# Reading antibody swaps on an excisionase-family DNA-binding domain

The surface this antibody Fv covers on its target, an excisionase-family DNA-binding domain, spans a helix, the following loop and neighbouring strands, and is rich in arginine. Every structure and outcome here comes from computation, with nothing measured in a laboratory.

Target: MDEKLLYRVSDVAACLSLSRTKVYELVRSGTLPSVRIGSTRRVRGADLAAYVDSLERVSAEVLAEAVVAR

Starting Fv: VH: QVQLVQSGGEVKKPGASVKVSCKASGYTSRLQEISWVRQAPGQGLEWMGWIDDSNEFIKYAQKVQGRVSMTIDTHTSTANMELRSLRSDDTAVYYCAKPRPGSGNGFTQGGLDVWGQGTTVTVSS VL: DVVMTQSPLSLPVTLGQPASISCRSSQSLLNSKGNNFLSWFQQRPGQSPRRLIYKASNRDSGVPDRFSGSGSGTDFTLKISRVEAEDVGVYYCMQDLYVPLTFGGGTKVEIK

Folding the sequences together gives this model.
């Protein structure tokens, strides 16, 4: 199994192709939910997947509207 | 209830180092994160960096990157900040500050709601 | 870095009159959960900063209800409905959605 139940911040950064700083921003703000085991912070695999699923897709129609509205 | 009590003021010469301590007192569940913020005389607030309670995440402001070290000792509930190679423009009041713990499984509620009393560091020849 | 711009820089007010301070961020401070990561602080002369408002509009415990925060995204306002002598000091906005944490330049409130 390549997927983990709990991810370190560095693991999340690798999985999402984001910097550690960006992942820490998401975790600190609660945008990406996390859990604690003592002083150790982890991201549940289900929450990581849900975060990805919540991201908006960019569409040609949305981009065209943004250009015209200017 | 929670207080952050900082070490006393210091006068230093250029090129020296200073270490400012910040101890949490009062009843608290855990010292999870400390930010350091400084204020030069007559100036605004400048964030210097933060550190979490595992010491796994540390981020320093670019202006002080390479000259600063931050630690948290959870057993003594004490954070330390060391600033090396001091310059006259490092003269400031140095504050430690922390956010409240987040509700539920969140990390923090954001903001810096508890502040230390400040530590004046004067760098002069 | 997120730039936080406060206006005015100096705000002389008459006791009992309202005061309003503006803070604008160079990026939206609203996350996908619907929270604005904007705080307001008061620094009285010779004292440490004290947080008044967190998440744009939530008043901290012990902060008088004459203080209120509003706004979303990039534009935020702190209002004091009736200024009292104890309100003299410098007010700062701060964002903590992004690293580094950044403060506005401050607004000095004084009684004229």
């Amino acid at each position: 199994m390549d997927e983990k139940l709990l991810y370190r911040v560095s693991d999340v950064a690798a999985c999402l192709s984001l910097s550690r700083t960006k992942v820490y921003e998401l975790v600190r703000s609660g945008t990406l939910p996390s859990v604690r085991i003592g002083s150790t912070r982890r991201v549940r695999g289900a929450d990581l997947a849900a975060y990805v699923d919540s991201l908006e897709r960019v569409s040609a129609e949305v981009l065209a509207e943004a250009v015209v509205a200017r | 209830q929670v207080q952050l009590v900082q070490s006393g003021g210091e006068v230093k010469k250029p090129g020296a180092s200073v270490k400012v301590s910040c101890k949490a007192s009062g009843y608290t569940s855990r010292l999870q994160e400390i930010s350091w913020v400084r204020q030069a005389p007559g100036q605004g607030l400048e964030w210097m960096g933060w550190i979490d309670d595992s010491n796994e995440f540390i981020k320093y402001a670019q202006k002080v990157q390479g000259r600063v070290s931050m630690t948290i000792d959870t057993h003594t509930s004490t954070a330390n900040m060391e600033l090396r190679s001091l310059r006259s423009d490092d003269t400031a009041v140095y504050y430690c500050a922390k956010p409240r713990p987040g509700s539920g499984n969140g990390f923090t509620q954001g903001g810096l709601d508890v502040w230390g009393q400040g530590t004046t560091v004067t760098v002069s020849s | 870095d997120v730039v936080m711009t406060q206006s005015p820089l100096s705000l002389p007010v008459t006791l009992g009159q309202p005061a309003s301070i503006s803070c604008r961020s160079s990026q939206s401070l609203l996350n996908s959960k619907g929270n604005n990561f904007l705080s307001w602080f008061q620094q009285r002369p010779g004292q440490s900063p004290r947080r008044l408002i967190y998440k744009a509009s939530n008043r901290d415990s012990g902060v008088p209800d004459r203080f209120s925060g509003s706004g979303s995204g990039t534009d935020f306002t702190l209002k004091i409905s009736r200024v009292e002598a104890e309100d003299v000091g410098v007010y700062y906005c701060m964002q903590d959605l992004y690293v580094p944490l950044t403060f506005g330049g401050g607004t000095k409130v004084e009684i004229k």

H: and L: mark the binder's heavy and light chains, each numbered sequentially; unprefixed residues belong to the target. Each variant is built on and compared with the parent sequence, the best design so far.

## 1. H:F57W, H:F107K and L:L97P

H:F57 rests against T21 and Y24, H:F107 against V27, R28 and R41, and L:L97 grazes E25 and S29. Computed binding holds steady, so the parent sequence stays. In a shifted pose, the tryptophan reaches V9, V23, Y24, V27 and R41, and the proline meets E25, R28 and S29. The lysine finds no lasting partner, so gains and losses may cancel.

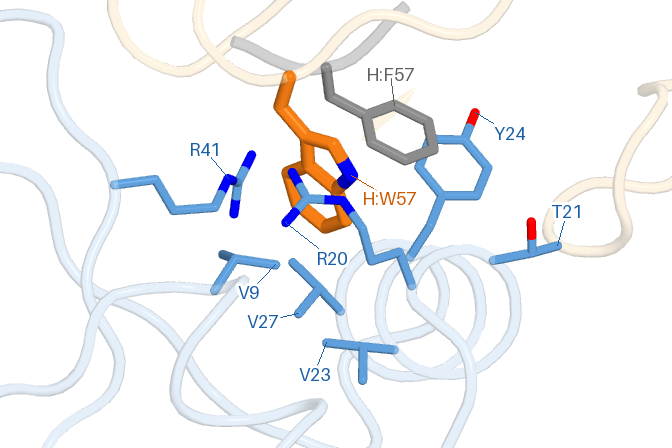
H:F57W with V9, Y24, V27 and R41, showing the old side chain in gray, the new in orange and target residues in blue. In every panel, a dashed line is a polar contact in that particular model; some don't hold up in repeat predictions, and the text doesn't count them.

## 2. L:N31D

L:N31, in CDR-L1, hydrogen-bonds to T31. The swap is predicted to diminish binding and is dropped. Aspartate only brushes T31, and L:K33 loses its contact there too. This site probably needs the hydrogen-bond donor that an amide offers and a carboxylate lacks.

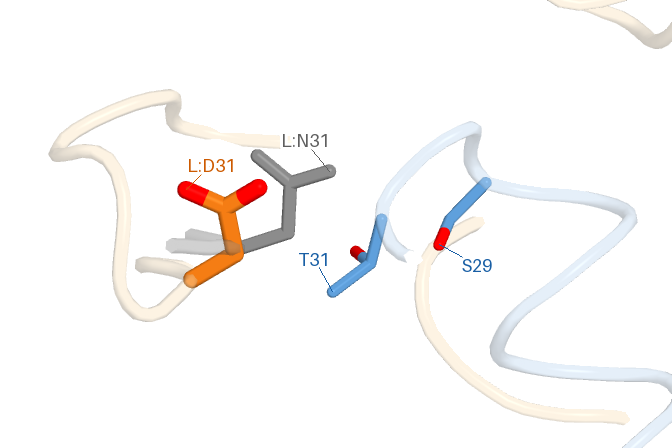
L:N31D beside S29 and T31.

## 3. H:D53L and L:V99H

H:D53 forms a salt bridge with R36 and touches S39; L:V99 contacts T21 and E25. The prediction is essentially a tie, and neither swap is kept. Leucine makes no stable contact, while histidine leans on Y24 and preserves the backbone hydrogen bond to E25. New contacts elsewhere in CDR-H2 may offset the lost bridge.

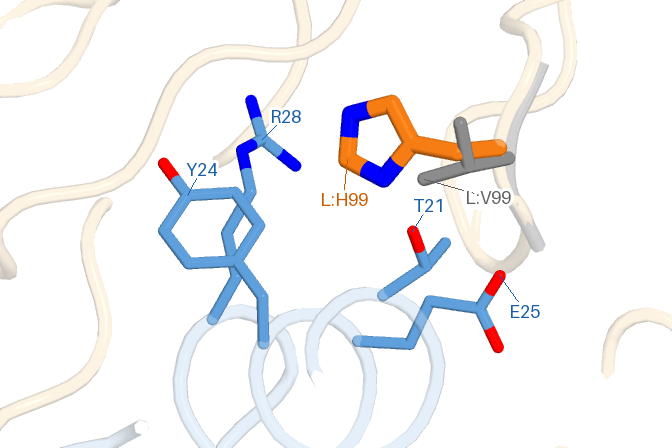
L:V99H with T21, Y24, E25 and R28.

## 4. H:T108K

H:T108, in CDR-H3, hydrogen-bonds to the backbone of R28. Computed binding hardly moves, leaving the parent sequence in place. Lysine does not settle on the target, which suggests that the threonine's bond is dispensable.

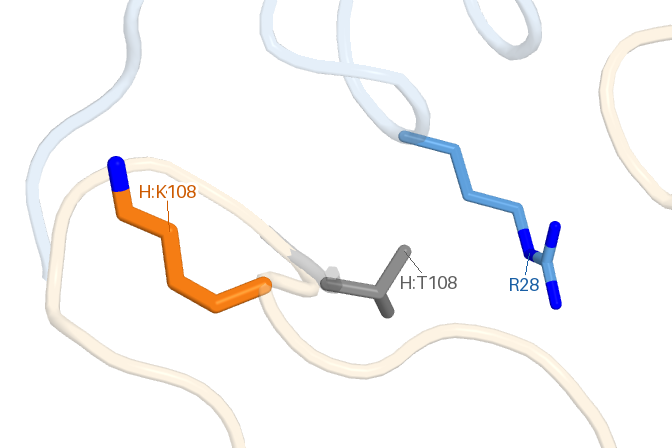
H:T108K near R28.

## 5. H:R30N and H:E33L

H:R30 touches S39 near the like-charged R36, and H:E33 forms a salt bridge with R28. This variant comes out behind in the prediction and is discarded. The pose shifts, with asparagine disengaged and leucine only skimming R28. Losing the charge pair is a plausible cause, though neither swap is tested alone.

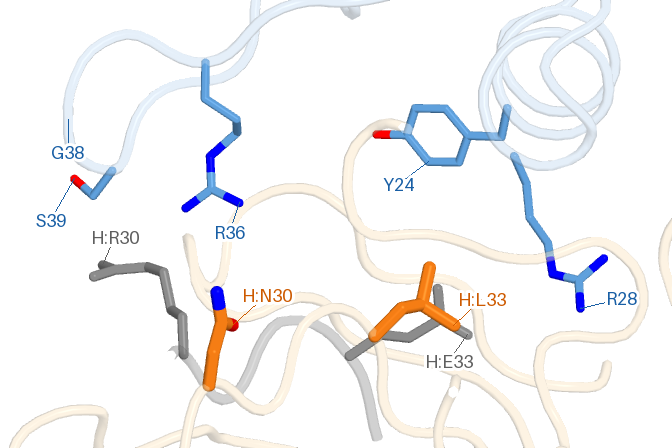
H:E33L and H:R30N with R28, R36 and S39.

## 6. H:F57P and L:L101I

H:F57 lies on T21 and Y24, while L:L101 has marginal contact with R28. The pair is predicted to destabilize the complex severely and is rejected. No reliable binding arrangement emerges, so contacts cannot explain why. Proline removes an aromatic face and may distort CDR-H2, but the isoleucine could also contribute.

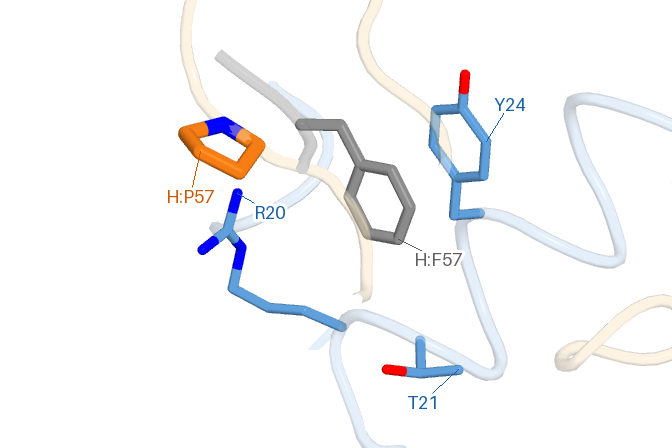
H:F57P, overlaid on the parent sequence's pose, with R20, T21 and Y24.

## 7. H:P101Y and H:T108Y

H:P101 has no consistent target contact, and H:T108 bonds to the R28 backbone. Computed binding goes up, and both swaps enter the parent sequence. The binder repositions, with H:Y108 against R28 and H:Y101 just reaching it. Aromatic rings suit arginine's flat charged group, perhaps compensating for the H:E33 salt bridge, which disappears.

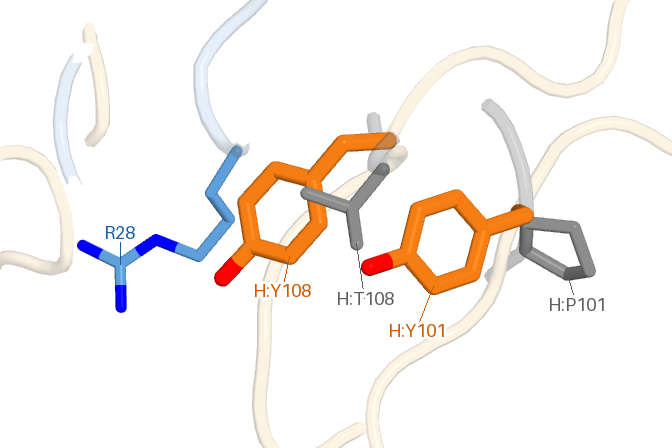
H:T108Y and H:P101Y around R28.

## 8. H:S54V, H:N55Q and L:L101A

H:S54 pairs backbone to backbone with R41, H:N55 nestles against V9, Y24 and R41, and L:L101 grazes R28. Together the swaps are predicted to diminish binding, and none is retained. Valine loses the backbone pairing, glutamine gives up V9, and alanine leaves R28. A looser fit of CDR-H2 against the target strand may be responsible.

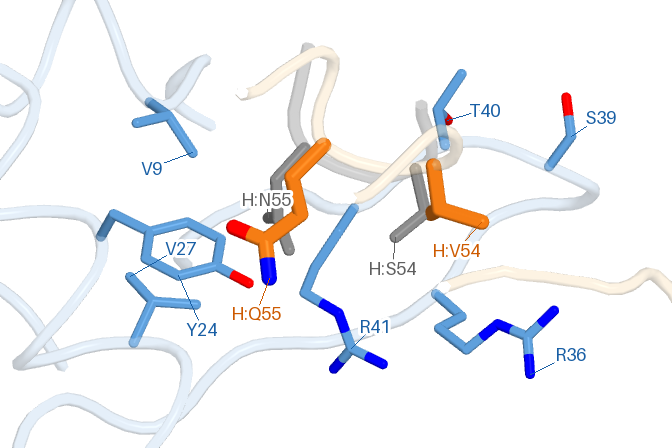
H:N55Q and H:S54V with V9, Y24, S39 and R41.

## 9. L:K33L

L:K33 lies along G30 and T31 in the target loop. Computed binding goes down sharply, so lysine stays. Leucine keeps only T31, and heavy-chain contacts with R20, T21 and S39 vanish. A long, flexible, polar side chain probably suits this loop better, although the small local change does not fully explain so large a drop.

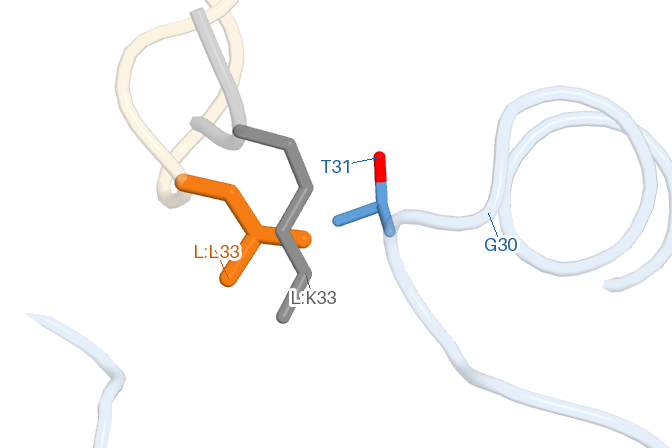
L:K33L next to G30 and T31.

## 10. H:W50L

H:W50 hydrogen-bonds to Y24 and presses on both Y24 and R28. This swap is predicted to stabilize the complex and joins the parent sequence. Leucine touches only Y24, while H:E33 regains its salt bridge with R28. The smaller side chain may relieve crowding. The bridge alone is unlikely to be the explanation, since it also returns in variants 8 and 9.

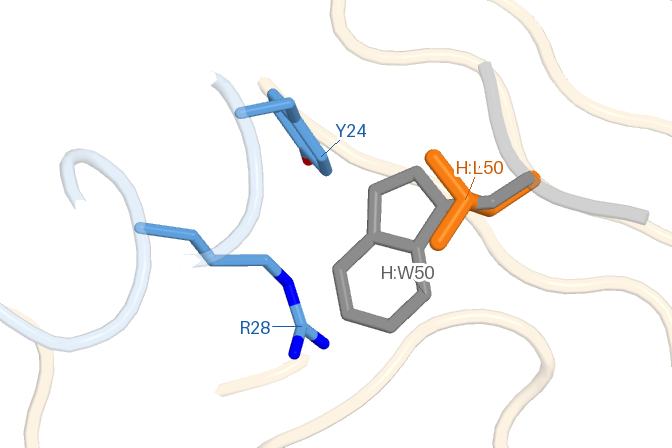
H:W50L with Y24 and R28.

## 11. H:S54F, H:Y101W and L:Y98R

H:S54 holds its backbone bond to R41, H:Y101 brushes R28 and R41, and L:Y98 rests on E25. The trio comes out behind in the prediction and is set aside. Phenylalanine spreads over R36 and S39 through R41, tryptophan meets R28, and arginine pairs with E25 but approaches the positive K22. That repulsion, the lost backbone bond and a broken salt bridge between H:E56 and R8 may outweigh the added packing.

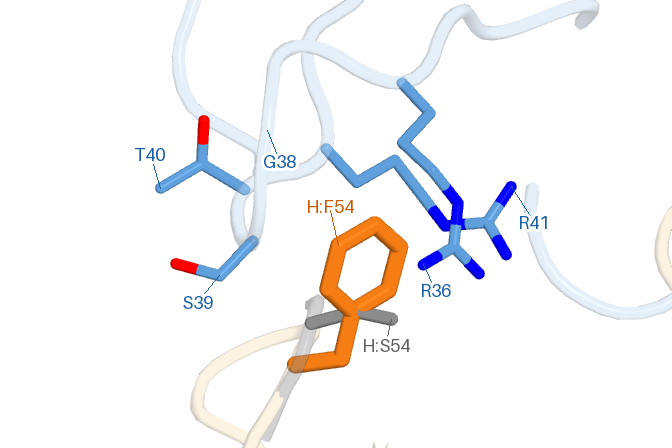
H:S54F with R36, S39, T40 and R41.

## 12. H:N55L, H:Y108L and L:P100S

H:N55 now contacts Y24 and R41, H:Y108 both hydrogen-bonds to and lies against R28, and L:P100 is off the interface. The combination is predicted to boost binding and becomes the parent sequence. H:L55 fits among V9, Y24, V27 and R41, H:L108 still covers R28, and the serine remains unengaged. Burying a hydrophobic patch is a likely benefit, though the three swaps share the credit.

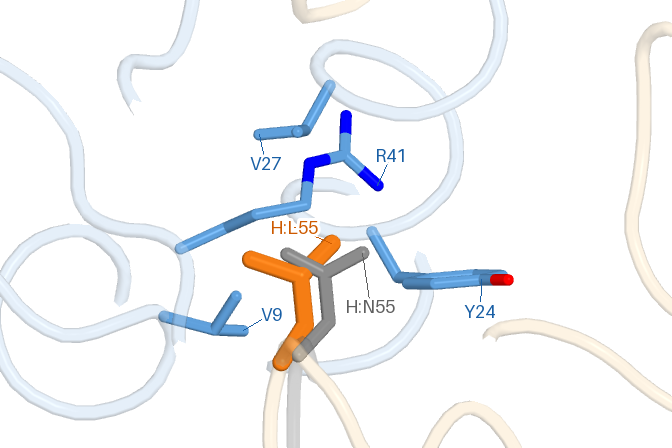
H:N55L with V9, Y24, V27 and R41.

## 13. H:R30Q, H:S54Q and H:N105I

H:R30 has no persistent contact at this stage, H:S54 pairs with the R41 backbone, and H:N105 skims S34 and R36. Computed binding is about level, so nothing carries forward. H:Q30 bonds to R36, H:Q54 keeps the backbone pairing and adds another bond to R41, and isoleucine makes no stable contact. H:Q32 loses its own bond to R36, so the variant may simply trade interactions.

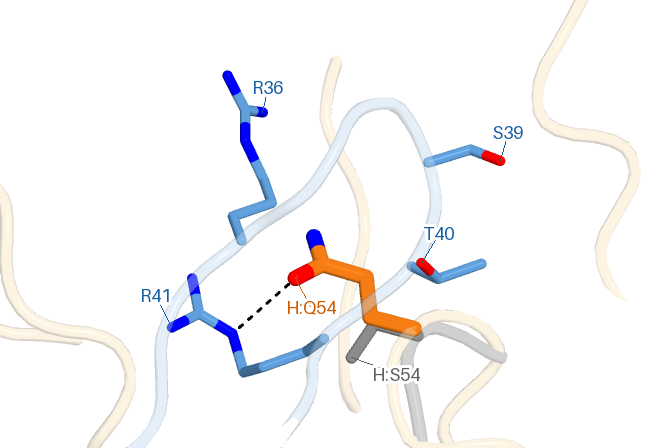
H:S54Q with R36, S39, T40 and R41.

## 14. H:L55E, L:F37R and L:D96R

H:L55 occupies the patch around V9 and V27, L:F37 rests on S29, and L:D96 grips R28 through a salt bridge and a backbone hydrogen bond. Computed binding goes down steeply, and the variant is discarded. With no trustworthy pose, the reasons rest on chemistry alone: glutamate brings charge to a largely hydrophobic patch, and two new arginines could repel R28.

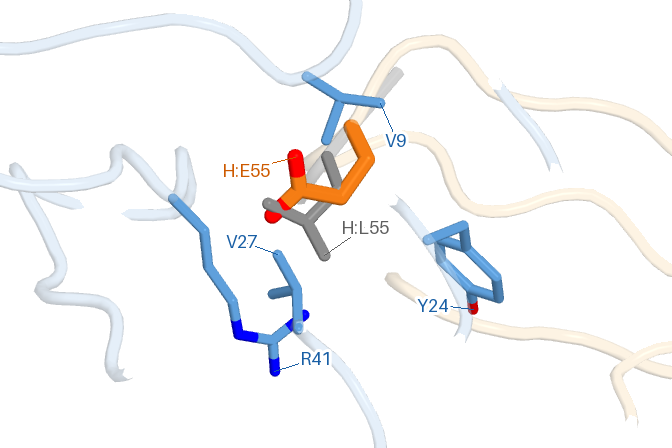
H:L55E with V9, Y24, V27 and R41.

## 15. H:L55H, L:L97V and L:L101I

H:L55 sits among V9, Y24, V27 and R41; L:L97 lightly touches E25 and S29, and L:L101 grazes R28. This set comes out far behind in the prediction, and the parent sequence stands. Histidine and isoleucine have no lasting contacts, valine only brushes E25, and the H:S54 backbone bond breaks. Vacating the hydrophobic patch probably hurts, but L:L101I also appears in variant 6 and remains a suspect.

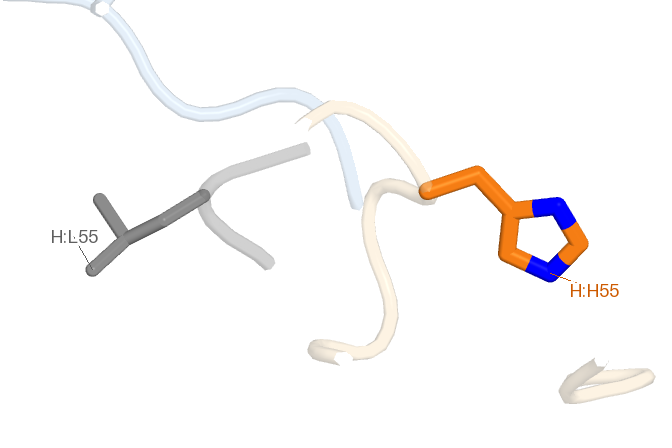
H:L55H, with the old binder overlaid on the new pose and no target residue near enough to draw.

## 16. H:L50W, H:E56D and L:K33N

H:L50 touches Y24, H:E56 forms salt bridges with R8 and R42, and L:K33 bonds to the G30 backbone while lying on T31. The swaps are predicted to destabilize the complex and are not adopted. Tryptophan recovers its earlier contacts as H:E33 loses R28, echoing variant 10 in reverse. Aspartate, probably too short, reaches neither arginine, and asparagine keeps G30 but loses T31.

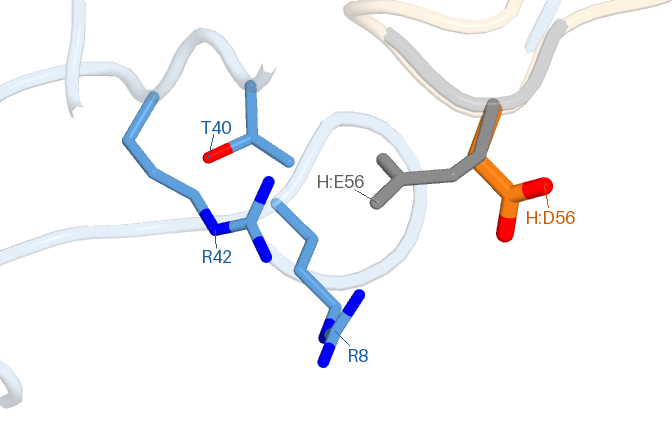
H:E56D with R8, T40 and R42.

## The resulting design

Variant 12 is the best overall, coming out far ahead of the start in the prediction, with a confidently modelled interface. Relative to the start, it carries H:W50L, H:N55L, H:P101Y, H:T108L and L:P100S.

Final Fv: VH: QVQLVQSGGEVKKPGASVKVSCKASGYTSRLQEISWVRQAPGQGLEWMGLIDDSLEFIKYAQKVQGRVSMTIDTHTSTANMELRSLRSDDTAVYYCAKPRYGSGNGFLQGGLDVWGQGTTVTVSS VL: DVVMTQSPLSLPVTLGQPASISCRSSQSLLNSKGNNFLSWFQQRPGQSPRRLIYKASNRDSGVPDRFSGSGSGTDFTLKISRVEAEDVGVYYCMQDLYVSLTFGGGTKVEIK

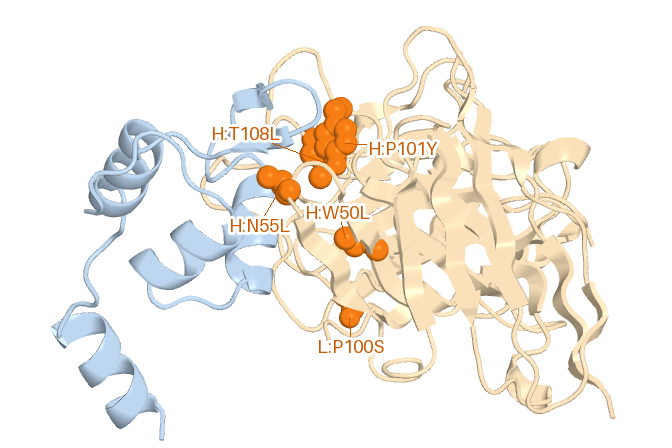
The whole final complex, with the target in pale blue, the binder in pale orange and side chains that differ from the start as orange spheres.

## What this target wants

The predictions favor hydrophobic packing around Y24, bordered by acidic residues that meet the target's arginines. Leucine suits H:50 and appears to suit the V9 and V27 patch at H:55, while an aromatic ring at H:57 covers R20, T21 and Y24. R28 takes H:E33 and L:D96 as charge partners, with H:L108 alongside. H:D52 pairs with R41, H:E56 reaches R8 and R42, and H:S54 maintains the backbone bond to R41.

On the light chain, the predictions favor an amide at L:31 and lysine at L:33 for the G30 and T31 loop, supported by L:F37 on S29 and by L:Y98 and L:V99 on E25.

Single swaps argue against aspartate at L:31, leucine at L:33 and tryptophan at H:50. Combined swaps suggest, less firmly, avoiding charged or polar residues at H:55, proline at H:57, valine or phenylalanine at H:54, a shorter acid at H:56, replacement of L:L101 and added positive charge near R28 or K22.